# Shaping a minibinder against a Loktanella response regulatory domain

The binder covers a mostly helical surface on a response regulatory domain-containing protein from an unclassified Loktanella. This surface runs from a patch of small and branched hydrophobic side chains, past an aspartate, to a group of phenylalanines in and beside a loop.

Target sequence: MGHAGRNTRALIVEPDADLGRLWARHLEHLDIDVVLTATAPAAVTALEAGGFDVIVINLEQDNGSALAVADVASLRHPRANVVFVTSGRFFSDGSIFAFSGNARMMVQSTTPPDDLAQIVRHYGSGVSPADAVPQSPAKD

Starting minibinder, 89 residues: SLMLIFEIAAKLSKKLFELFRQLKKEVFEEGKDFKESAERLFDEFMSFFDEVIEENKEGVTKGEERELRRVFQKKFRNMAKYVERKKNQ

Backbone model:
């Protein structure tokens, strides 16, 4: 234990409890502290209670609510980076970056959990790259 | 409160998505002029914005209103730029 600082802290907003727990396990293997929430209001409550370095938001919930979580995060925790996750065709053309200034990345929900965990570790470390094109290649 | 700001932002985002789809329909399906459609929909969005803020004025500080306005005006401009870029491809 050569590091005395606190761990990276991540918030996950994922309605599917099994998927959320899967992601949390992989992040915890990287020594990331995870708060797992299933709804946008629960995520807002978590954001009010504490700070986060990175926020993972599944867009499968109400689209307005998912973006609103990112907006609230930018107001309360302006250094936190947002990673969106989608399983649908909304925003697959990269339009999410038009609607969210703190979005760093959008990935498919089928992204291997280890890859997602590395992406989250990267953006949880305080990196502020230019707005990104989705990291996963288009499937076709 | 942060929950109130979330509720306001969610309502504004829902409206923005509706106007995004409407802008795409007017430009790509109905052949309307991009600038005319974007300007009209911006005015519609900002009227809706003002209505939502007025409905919640006792719970929103002037600083919060100013930041929400800045954020959502930028979002509309970015969505309009996105549609314009797609039109020109």
């Amino acid at each position: 234990m050569g590091h005395a600082g606190r761990n990276t802290r991540a918030l996950i907003v994922e309605p599917d409890a099994d998927l959320g727990r899967l992601w949390a396990r992989h992040l915890e293997h990287l020594d990331i502290d995870v708060v797992l929430t299933a709804t946008a209001p629960a995520a807002v409550t978590a954001l009010e209670a504490g700070g986060f370095d990175v926020i993972v938001i599944n867009l499968e919930q109400d689209n307005g609510s998912a973006l609103a979580v990112a907006d609230v995060a930018s107001l309360r925790h302006p250094r936190a980076n947002v990673v969106f996750v989608t399983s649908g065709r909304f925003f697959s053309d990269g339009s999410i970056f038009a609607f969210s200034g703190n979005a760093r990345m959008m990935v498919q929900s089928t992204t291997p959990p280890d890859d997602l965990a590395q992406i989250v570790r990267h953006y949880g470390s305080g990196v502020s790259p230019a707005d990104a094109v989705p990291q996963s290649p288009a499937k076709d | 409160s942060l929950m109130l700001i979330f509720e306001i932002a969610a309502k504004l985002s829902k409206k923005l998505f509706e106007l995004f789809r409407q802008l795409k329909k007017e430009v790509f399906e109905e052949g309307k002029d991009f600038k005319e459609s974007a300007e009209r929909l911006f005015d519609e969005f900002m009227s809706f914005f003002d209505e939502v803020i007025e409905e919640n004025k006792e719970g929103v500080t002037k600083g919060e209103e100013r930041e929400l306005r800045r954020v959502f005006q930028k979002k509309f401009r970015n969505m309009a730029k996105y549609v314009e870029r797609k039109k020109n491809q």

The binder's first helix lies across the target from Val44 and Ala68 to Phe99, while its third helix meets target Leu75, Asp71, Phe99 and Asp93. All structures and changes in binding described here are computed, not measured. Each design is compared with its parent, the best design up to that point, and mutations always refer to the binder.

## Along the first helix

For the Ala9Val, Ser13Phe and Phe17Lys variant, the predicted affinity declines. Binder Val9 keeps its predecessor's contact with target Ala68 and reaches Asp71. Binder Phe13 presses against target Leu67, Ala68, Asp71 and Ala98, in a region the serine only grazed. Meanwhile, binder Lys17 gives up the phenylalanine's contacts with target Leu67, Phe91 and Phe99, and the whole binder shifts. Crowding and lost hydrophobic contact are both plausible causes, and the parent is kept.

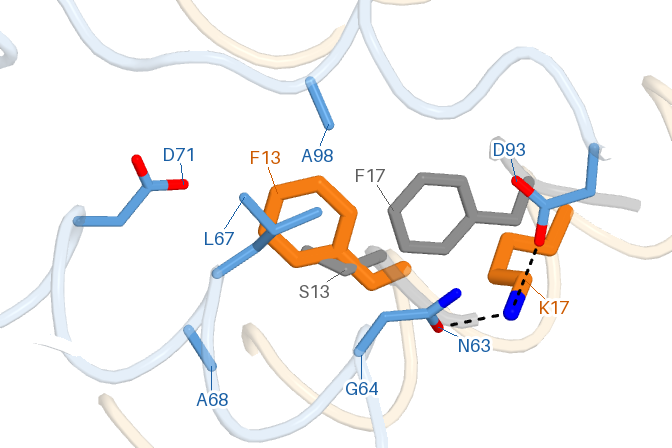
Ser13Phe and Phe17Lys near target Asn63, Leu67 and Asp71, with old side chains in gray, new ones in orange and target residues in blue. The close-ups each come from a single predicted structure, whose polar contacts are dashed; only those that persist from model to model count as bonds in the text.

Predicted binding after Phe6Tyr and Phe20Tyr remains comparable. Binder Tyr6 stays against target Ala40, Val44 and Ala68, losing Val69 but forming a hydrogen bond to Ser65. Binder Tyr20 stays on target Phe99 and bonds to Asp93, while the binder's Tyr82 loses a hydrogen bond to that same aspartate. The added hydroxyls seem to trade one interaction for another, and neither is carried forward.

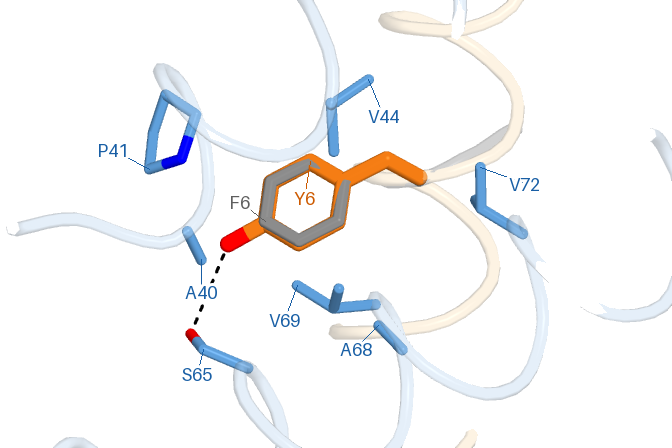
Phe6Tyr among target Ala40, Val44, Ser65 and Ala68.

Where Phe17Ile and Arg21Leu are made, the computed affinity climbs. Binder Ile17 keeps target Leu67 and exchanges Phe91 and Phe99 for Asn63 and Phe90. One helical turn along, binder Arg21 had no lasting partner, but Leu21 also settles against target Phe90. Aliphatic side chains suit an aromatic ring, and shielding it from water may explain the gain, although neither mutation is tested alone. This design becomes the parent.

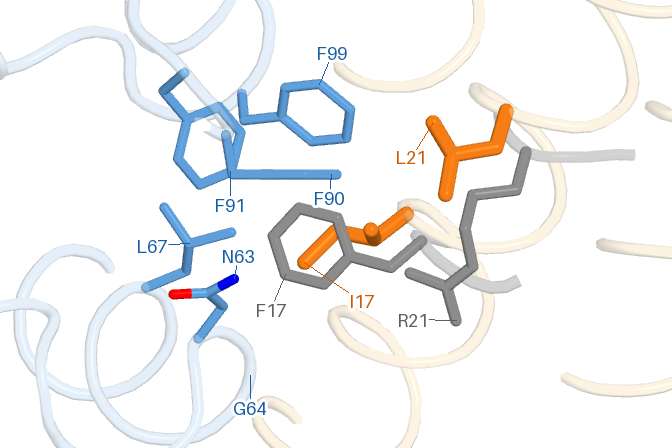
Phe17Ile and Arg21Leu beside target Asn63, Leu67 and Phe90.

Once Ile17Gln and Phe20Leu are introduced, the modelled interaction weakens. Binder Gln17 touches target Phe91 in place of Asn63, Leu67 and Phe90, and binder Leu20 holds target Phe99 but loses Ser95. As with the earlier lysine, a polar residue at position 17 may be a poor match for these largely oily surroundings, though the change at position 20 could contribute. Both mutations are dropped.

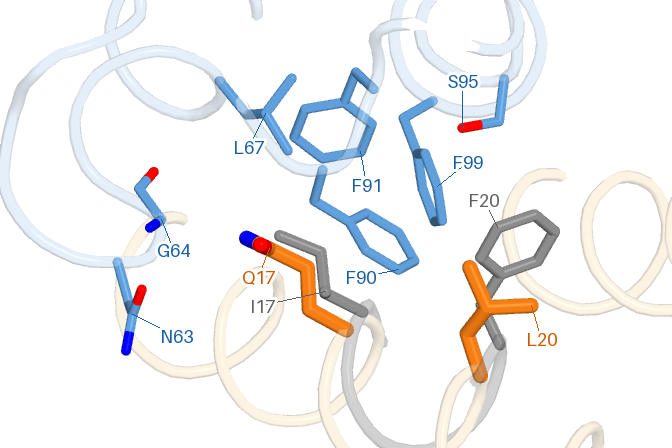
Ile17Gln and Phe20Leu with target Leu67, Phe90, Phe91 and Phe99.

## Around the target's Asp93 loop

For the Phe20Val and Phe72Trp variant, the predicted affinity holds steady. The short binder Val20 leaves target Ser95 and Phe99 and only brushes Phe90. Binder Trp72 now reaches target Phe99, as does binder Ser13, while binder Met79 picks up target Ser95. Neighbours may therefore be covering the surface that position 20 vacates. Binder Tyr82 again loses a hydrogen bond to target Asp93, and the parent stays.

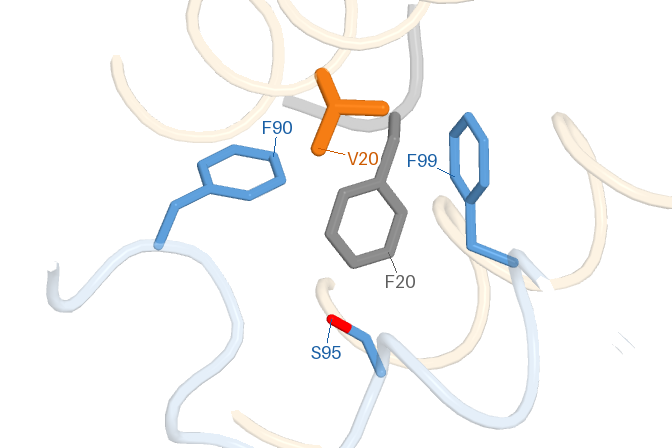
Phe20Val near target Phe90, Ser95 and Phe99.

Binding of the target after Tyr82Phe is predicted to improve. The binder's tyrosine made hydrogen bonds to the side chain and backbone of target Asp93. Phenylalanine cannot, but it lies against target Gly94 as well as Asp93 and Ser95. Farther off, binder Phe6 gains target Pro41.

Polar groups must shed water to pair with each other, so an interface hydrogen bond is not always a net gain. Here the plain ring may simply fit the loop better. Phe82 is carried forward.

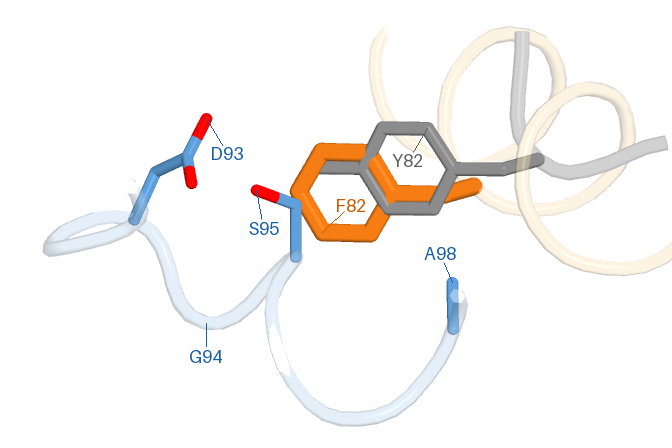
Tyr82Phe against target Asp93, Gly94 and Ser95.

## The rim and the middle of the interface

Where Leu2Glu is made, the computed affinity is preserved. Binder Glu2 loses the leucine's contacts with target Val44 and Leu47 and brings a negative charge close to target Glu48. In return, it forms a backbone hydrogen bond with that glutamate and a hydrogen bond to target His77, and binder Glu64 and Glu67 gain salt bridges to target Arg76. The effects appear to cancel, and Leu2 stays.

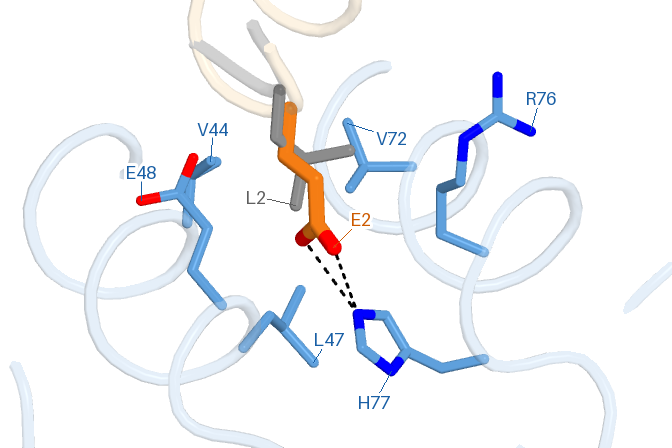
Leu2Glu near target Glu48, Arg76 and His77.

Once Ser13Arg and Phe72Ile are introduced, the predicted interaction weakens. Binder Arg13 keeps target Gly64 and Leu67, adding a salt bridge to Asp71 and a hydrogen bond to the backbone of Phe99. However, binder Lys14 loses its salt bridge to target Asp62 and its contact with Gly64, and binder Glu67 leaves target Leu75. Binder position 72 goes from a glancing contact to no lasting one. The arginine may disturb more than it adds, but its effect is not isolated. The parent is retained.

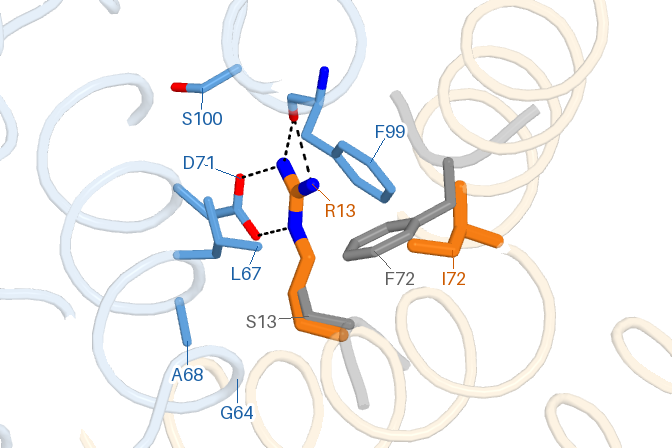
Ser13Arg and Phe72Ile with target Gly64, Leu67, Asp71 and Phe99.

For the Val27Ile variant, the modelled affinity holds steady. Neither side chain makes a persistent contact with the target, so the extra carbon presumably has little to act on. The mutation is not kept.

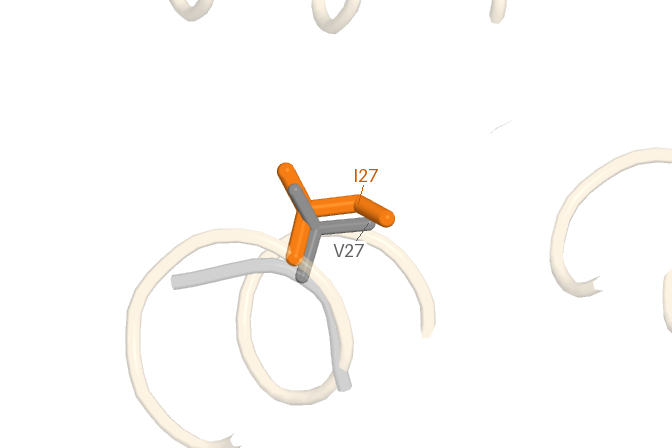
Val27Ile, with no target residue close enough to be drawn.

Predicted binding after Phe6Lys and Phe20Leu deteriorates sharply. Binder Phe6 covered target Ala40, Pro41, Val44, Ser65, Ala68 and Val69. The lysine reaches target Val72 but loses Pro41, Ser65 and Val69, and it finds no partner for its charge. Binder Leu20 again loses target Ser95, and binder Ser13 and Ile17 also shed contacts. A charge on this hydrophobic patch is the likeliest cause, though Leu20 may share the blame. Neither mutation is adopted.

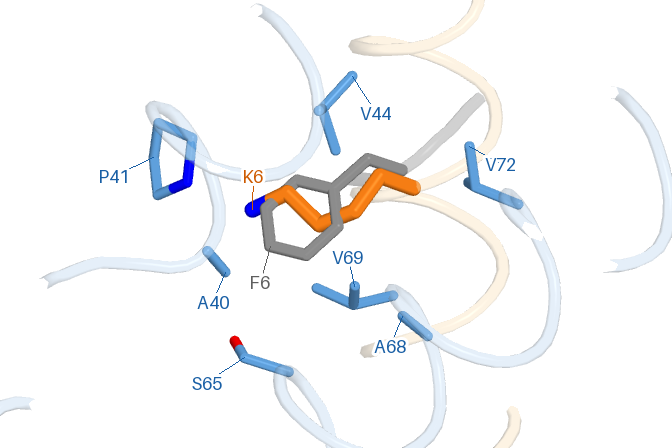
Phe6Lys among target Ala40, Val44, Ala68 and Val72.

Where Glu67Arg and Lys81Arg are made, affinity is expected to be preserved. Binder position 67 rests on target Leu75 with either charge, which suggests that the contact relies on the side chain's hydrocarbon stem. Binder position 81 has no regular partner before or after. The parent is unchanged.

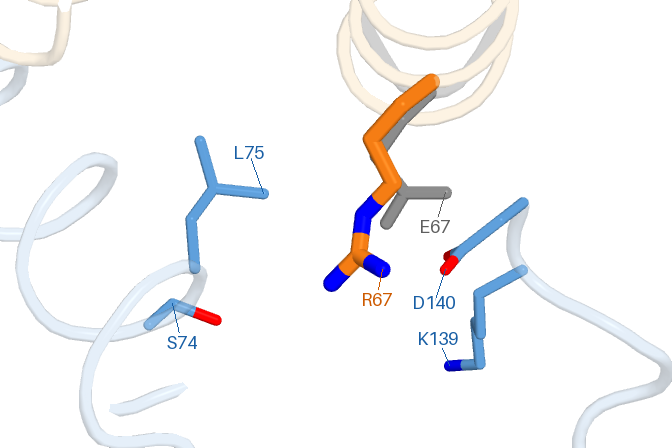
Glu67Arg beside target Ser74 and Leu75.

## Facing the target's Asp71

Once Ser13Phe and Phe82Tyr are introduced, the computed interaction weakens. Binder Phe13 adds contacts with target Ala68 and Asp71, but binder Lys14 loses target Gly64 and binder Glu67 loses target Leu75. Binder Tyr82 regains its hydrogen bonds to target Asp93 and gives up Gly94. That reversal undoes an earlier gain, so the decline cannot be assigned to Phe13 alone. Both mutations are discarded.

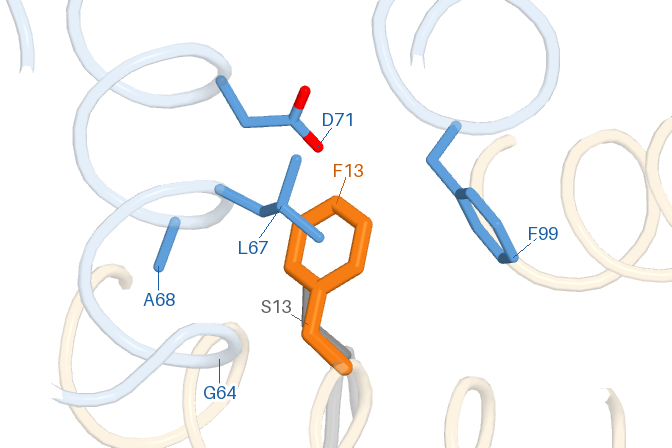
Ser13Phe facing target Gly64, Leu67, Ala68 and Asp71.

For the Ser13Asn, Glu18Ser and Glu67Ala variant, the predicted affinity improves. Binder Asn13 keeps target Gly64 and Leu67 and adds a hydrogen bond to Asp71, which an amide can donate with little extra bulk. Binder position 18 has no lasting contact in either form, and binder Ala67 only skims target Leu75. Elsewhere, binder Phe20 gains target Phe90, while binder Lys14 loses target Gly64.

The new hydrogen bond is an appealing explanation, but removing negative charges may also help at a site bearing several acidic residues. All three mutations pass into the new parent.

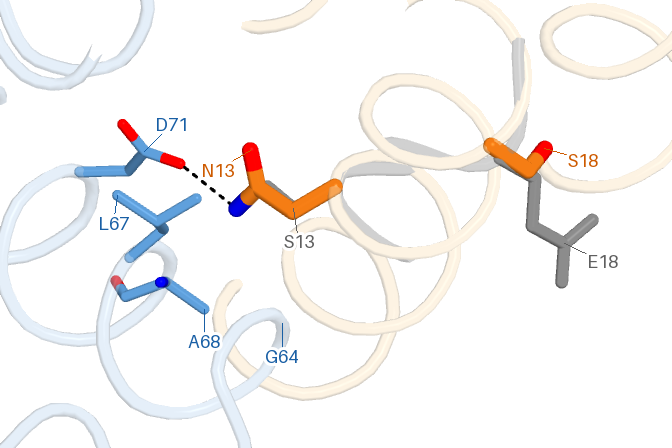
Ser13Asn and Glu18Ser, with target Gly64, Leu67 and Asp71.

Modelled binding after Ala9Lys, Leu21His and Phe72Met deteriorates greatly. Binder Lys9 lies against target Ala68 and Asp71 without forming a salt bridge, and binder Met72 remains as marginal as the phenylalanine was. Binder His21 hardly reaches target Phe90, and binder Ile17 and Phe20 lose that ring too, with Ile17 picking up target Phe91. Uncovering Phe90 and forcing a long, charged residue into an alanine's place could both be costly. The parent stands.

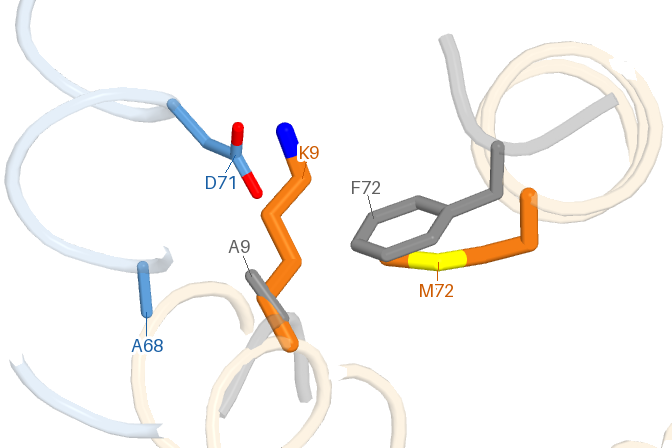
Ala9Lys and Phe72Met near target Ala68 and Asp71.

Where Asn13Tyr is made, the predicted affinity slips. Binder Tyr13 still bonds to target Asp71, and it adds contacts with Ala68 and Phe99, including a hydrogen bond to the latter's backbone. Binder Lys75, however, no longer lies against target Phe99. The contacts alone do not readily explain the decline, although the large ring may be intruding on its neighbour. Touching more of the target is no guarantee of a gain, and Asn13 stays.

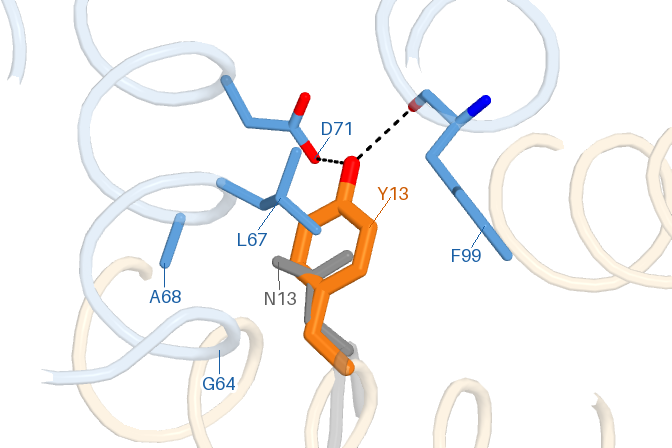
Asn13Tyr with target Leu67, Asp71 and Phe99.

## The hydrophobic patches at either end

Once Phe20Trp is introduced, the computed interaction persists essentially unaltered. Binder Trp20 keeps target Phe90, Ser95 and Phe99 and extends to Phe91. There seems to be room for a larger ring but no clear reward for it, so Phe20 remains.

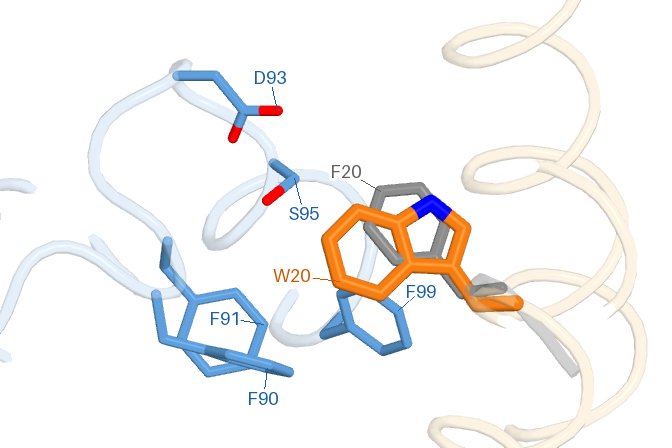
Phe20Trp among target Phe90, Phe91, Ser95 and Phe99.

For the Met3Tyr and Phe6Leu variant, the predicted affinity holds steady. Binder Tyr3 keeps target Pro41 and Val44 and adds a hydrogen bond to Thr45. Binder Leu6 covers most of the phenylalanine's patch, exchanging target Ser65 for Val72. Elsewhere, binder Ile17 loses target Leu67 and binder Met79 loses target Phe99. At least alongside Tyr3, a hydrophobic residue without a ring appears sufficient at position 6. The parent is kept.

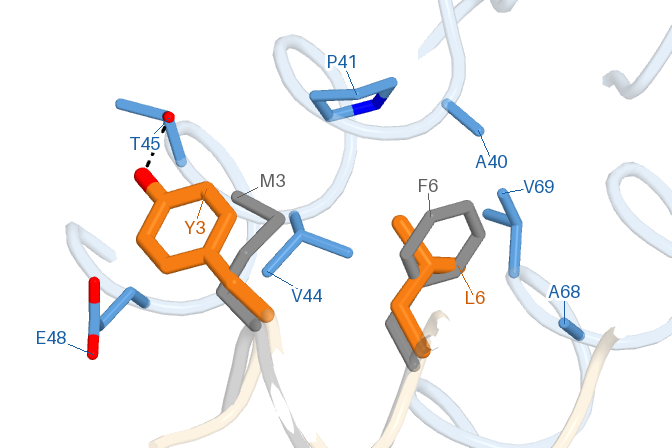
Phe6Leu and Met3Tyr beside target Pro41, Val44, Thr45 and Ala68.

## The whole interface

The best design carries Ser13Asn, Phe17Ile, Glu18Ser, Arg21Leu, Glu67Ala and Tyr82Phe. It is predicted to bind far better than the starting design, and its interface is modelled with confidence.

Final sequence: SLMLIFEIAAKLNKKLISLFLQLKKEVFEEGKDFKESAERLFDEFMSFFDEVIEENKEGVTKGEERALRRVFQKKFRNMAKFVERKKNQ

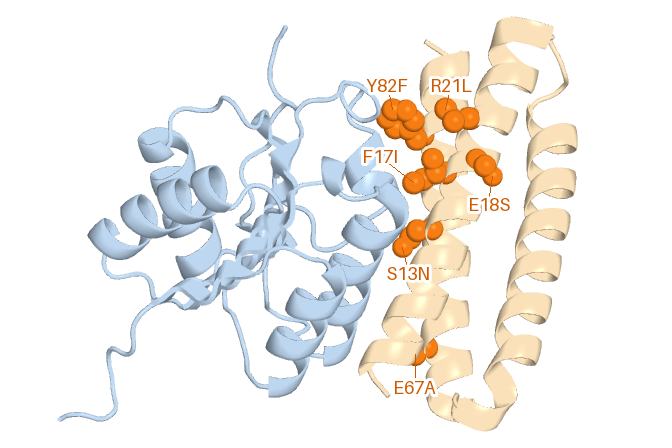
The final complex, with the target in pale blue, the binder in pale orange and side chains that differ from the start as orange spheres.

The predictions favor hydrophobic cover at both ends of the site. At one end, binder Leu2, Met3 and Phe6 surround target Val44, and position 6 also accepts tyrosine or leucine in the combinations tried. At the other, binder Ile17, Phe20 and Leu21 gather around target Phe90, while binder Leu16 and Met79 help cover target Phe99. Binder position 20 is flexible about size, whereas position 82 prefers phenylalanine to tyrosine against the target's Asp93 loop.

Between these patches, the favored binder residues are compact: alanine at position 9 and asparagine at position 13, the latter bonding to target Asp71. Salt bridges from binder Lys75 to target Asp71 and from binder Lys24 to target Asp93 complete the model, though no mutation tests them.

The predictions argue against bulky side chains at binder position 13. Less certainly, because those mutations came in combinations, they also disfavor lysine at position 6, larger residues at position 9 and polar residues at positions 17 and 21. An added hydrogen bond or salt bridge looks least useful when it costs the neighbouring residues their contacts.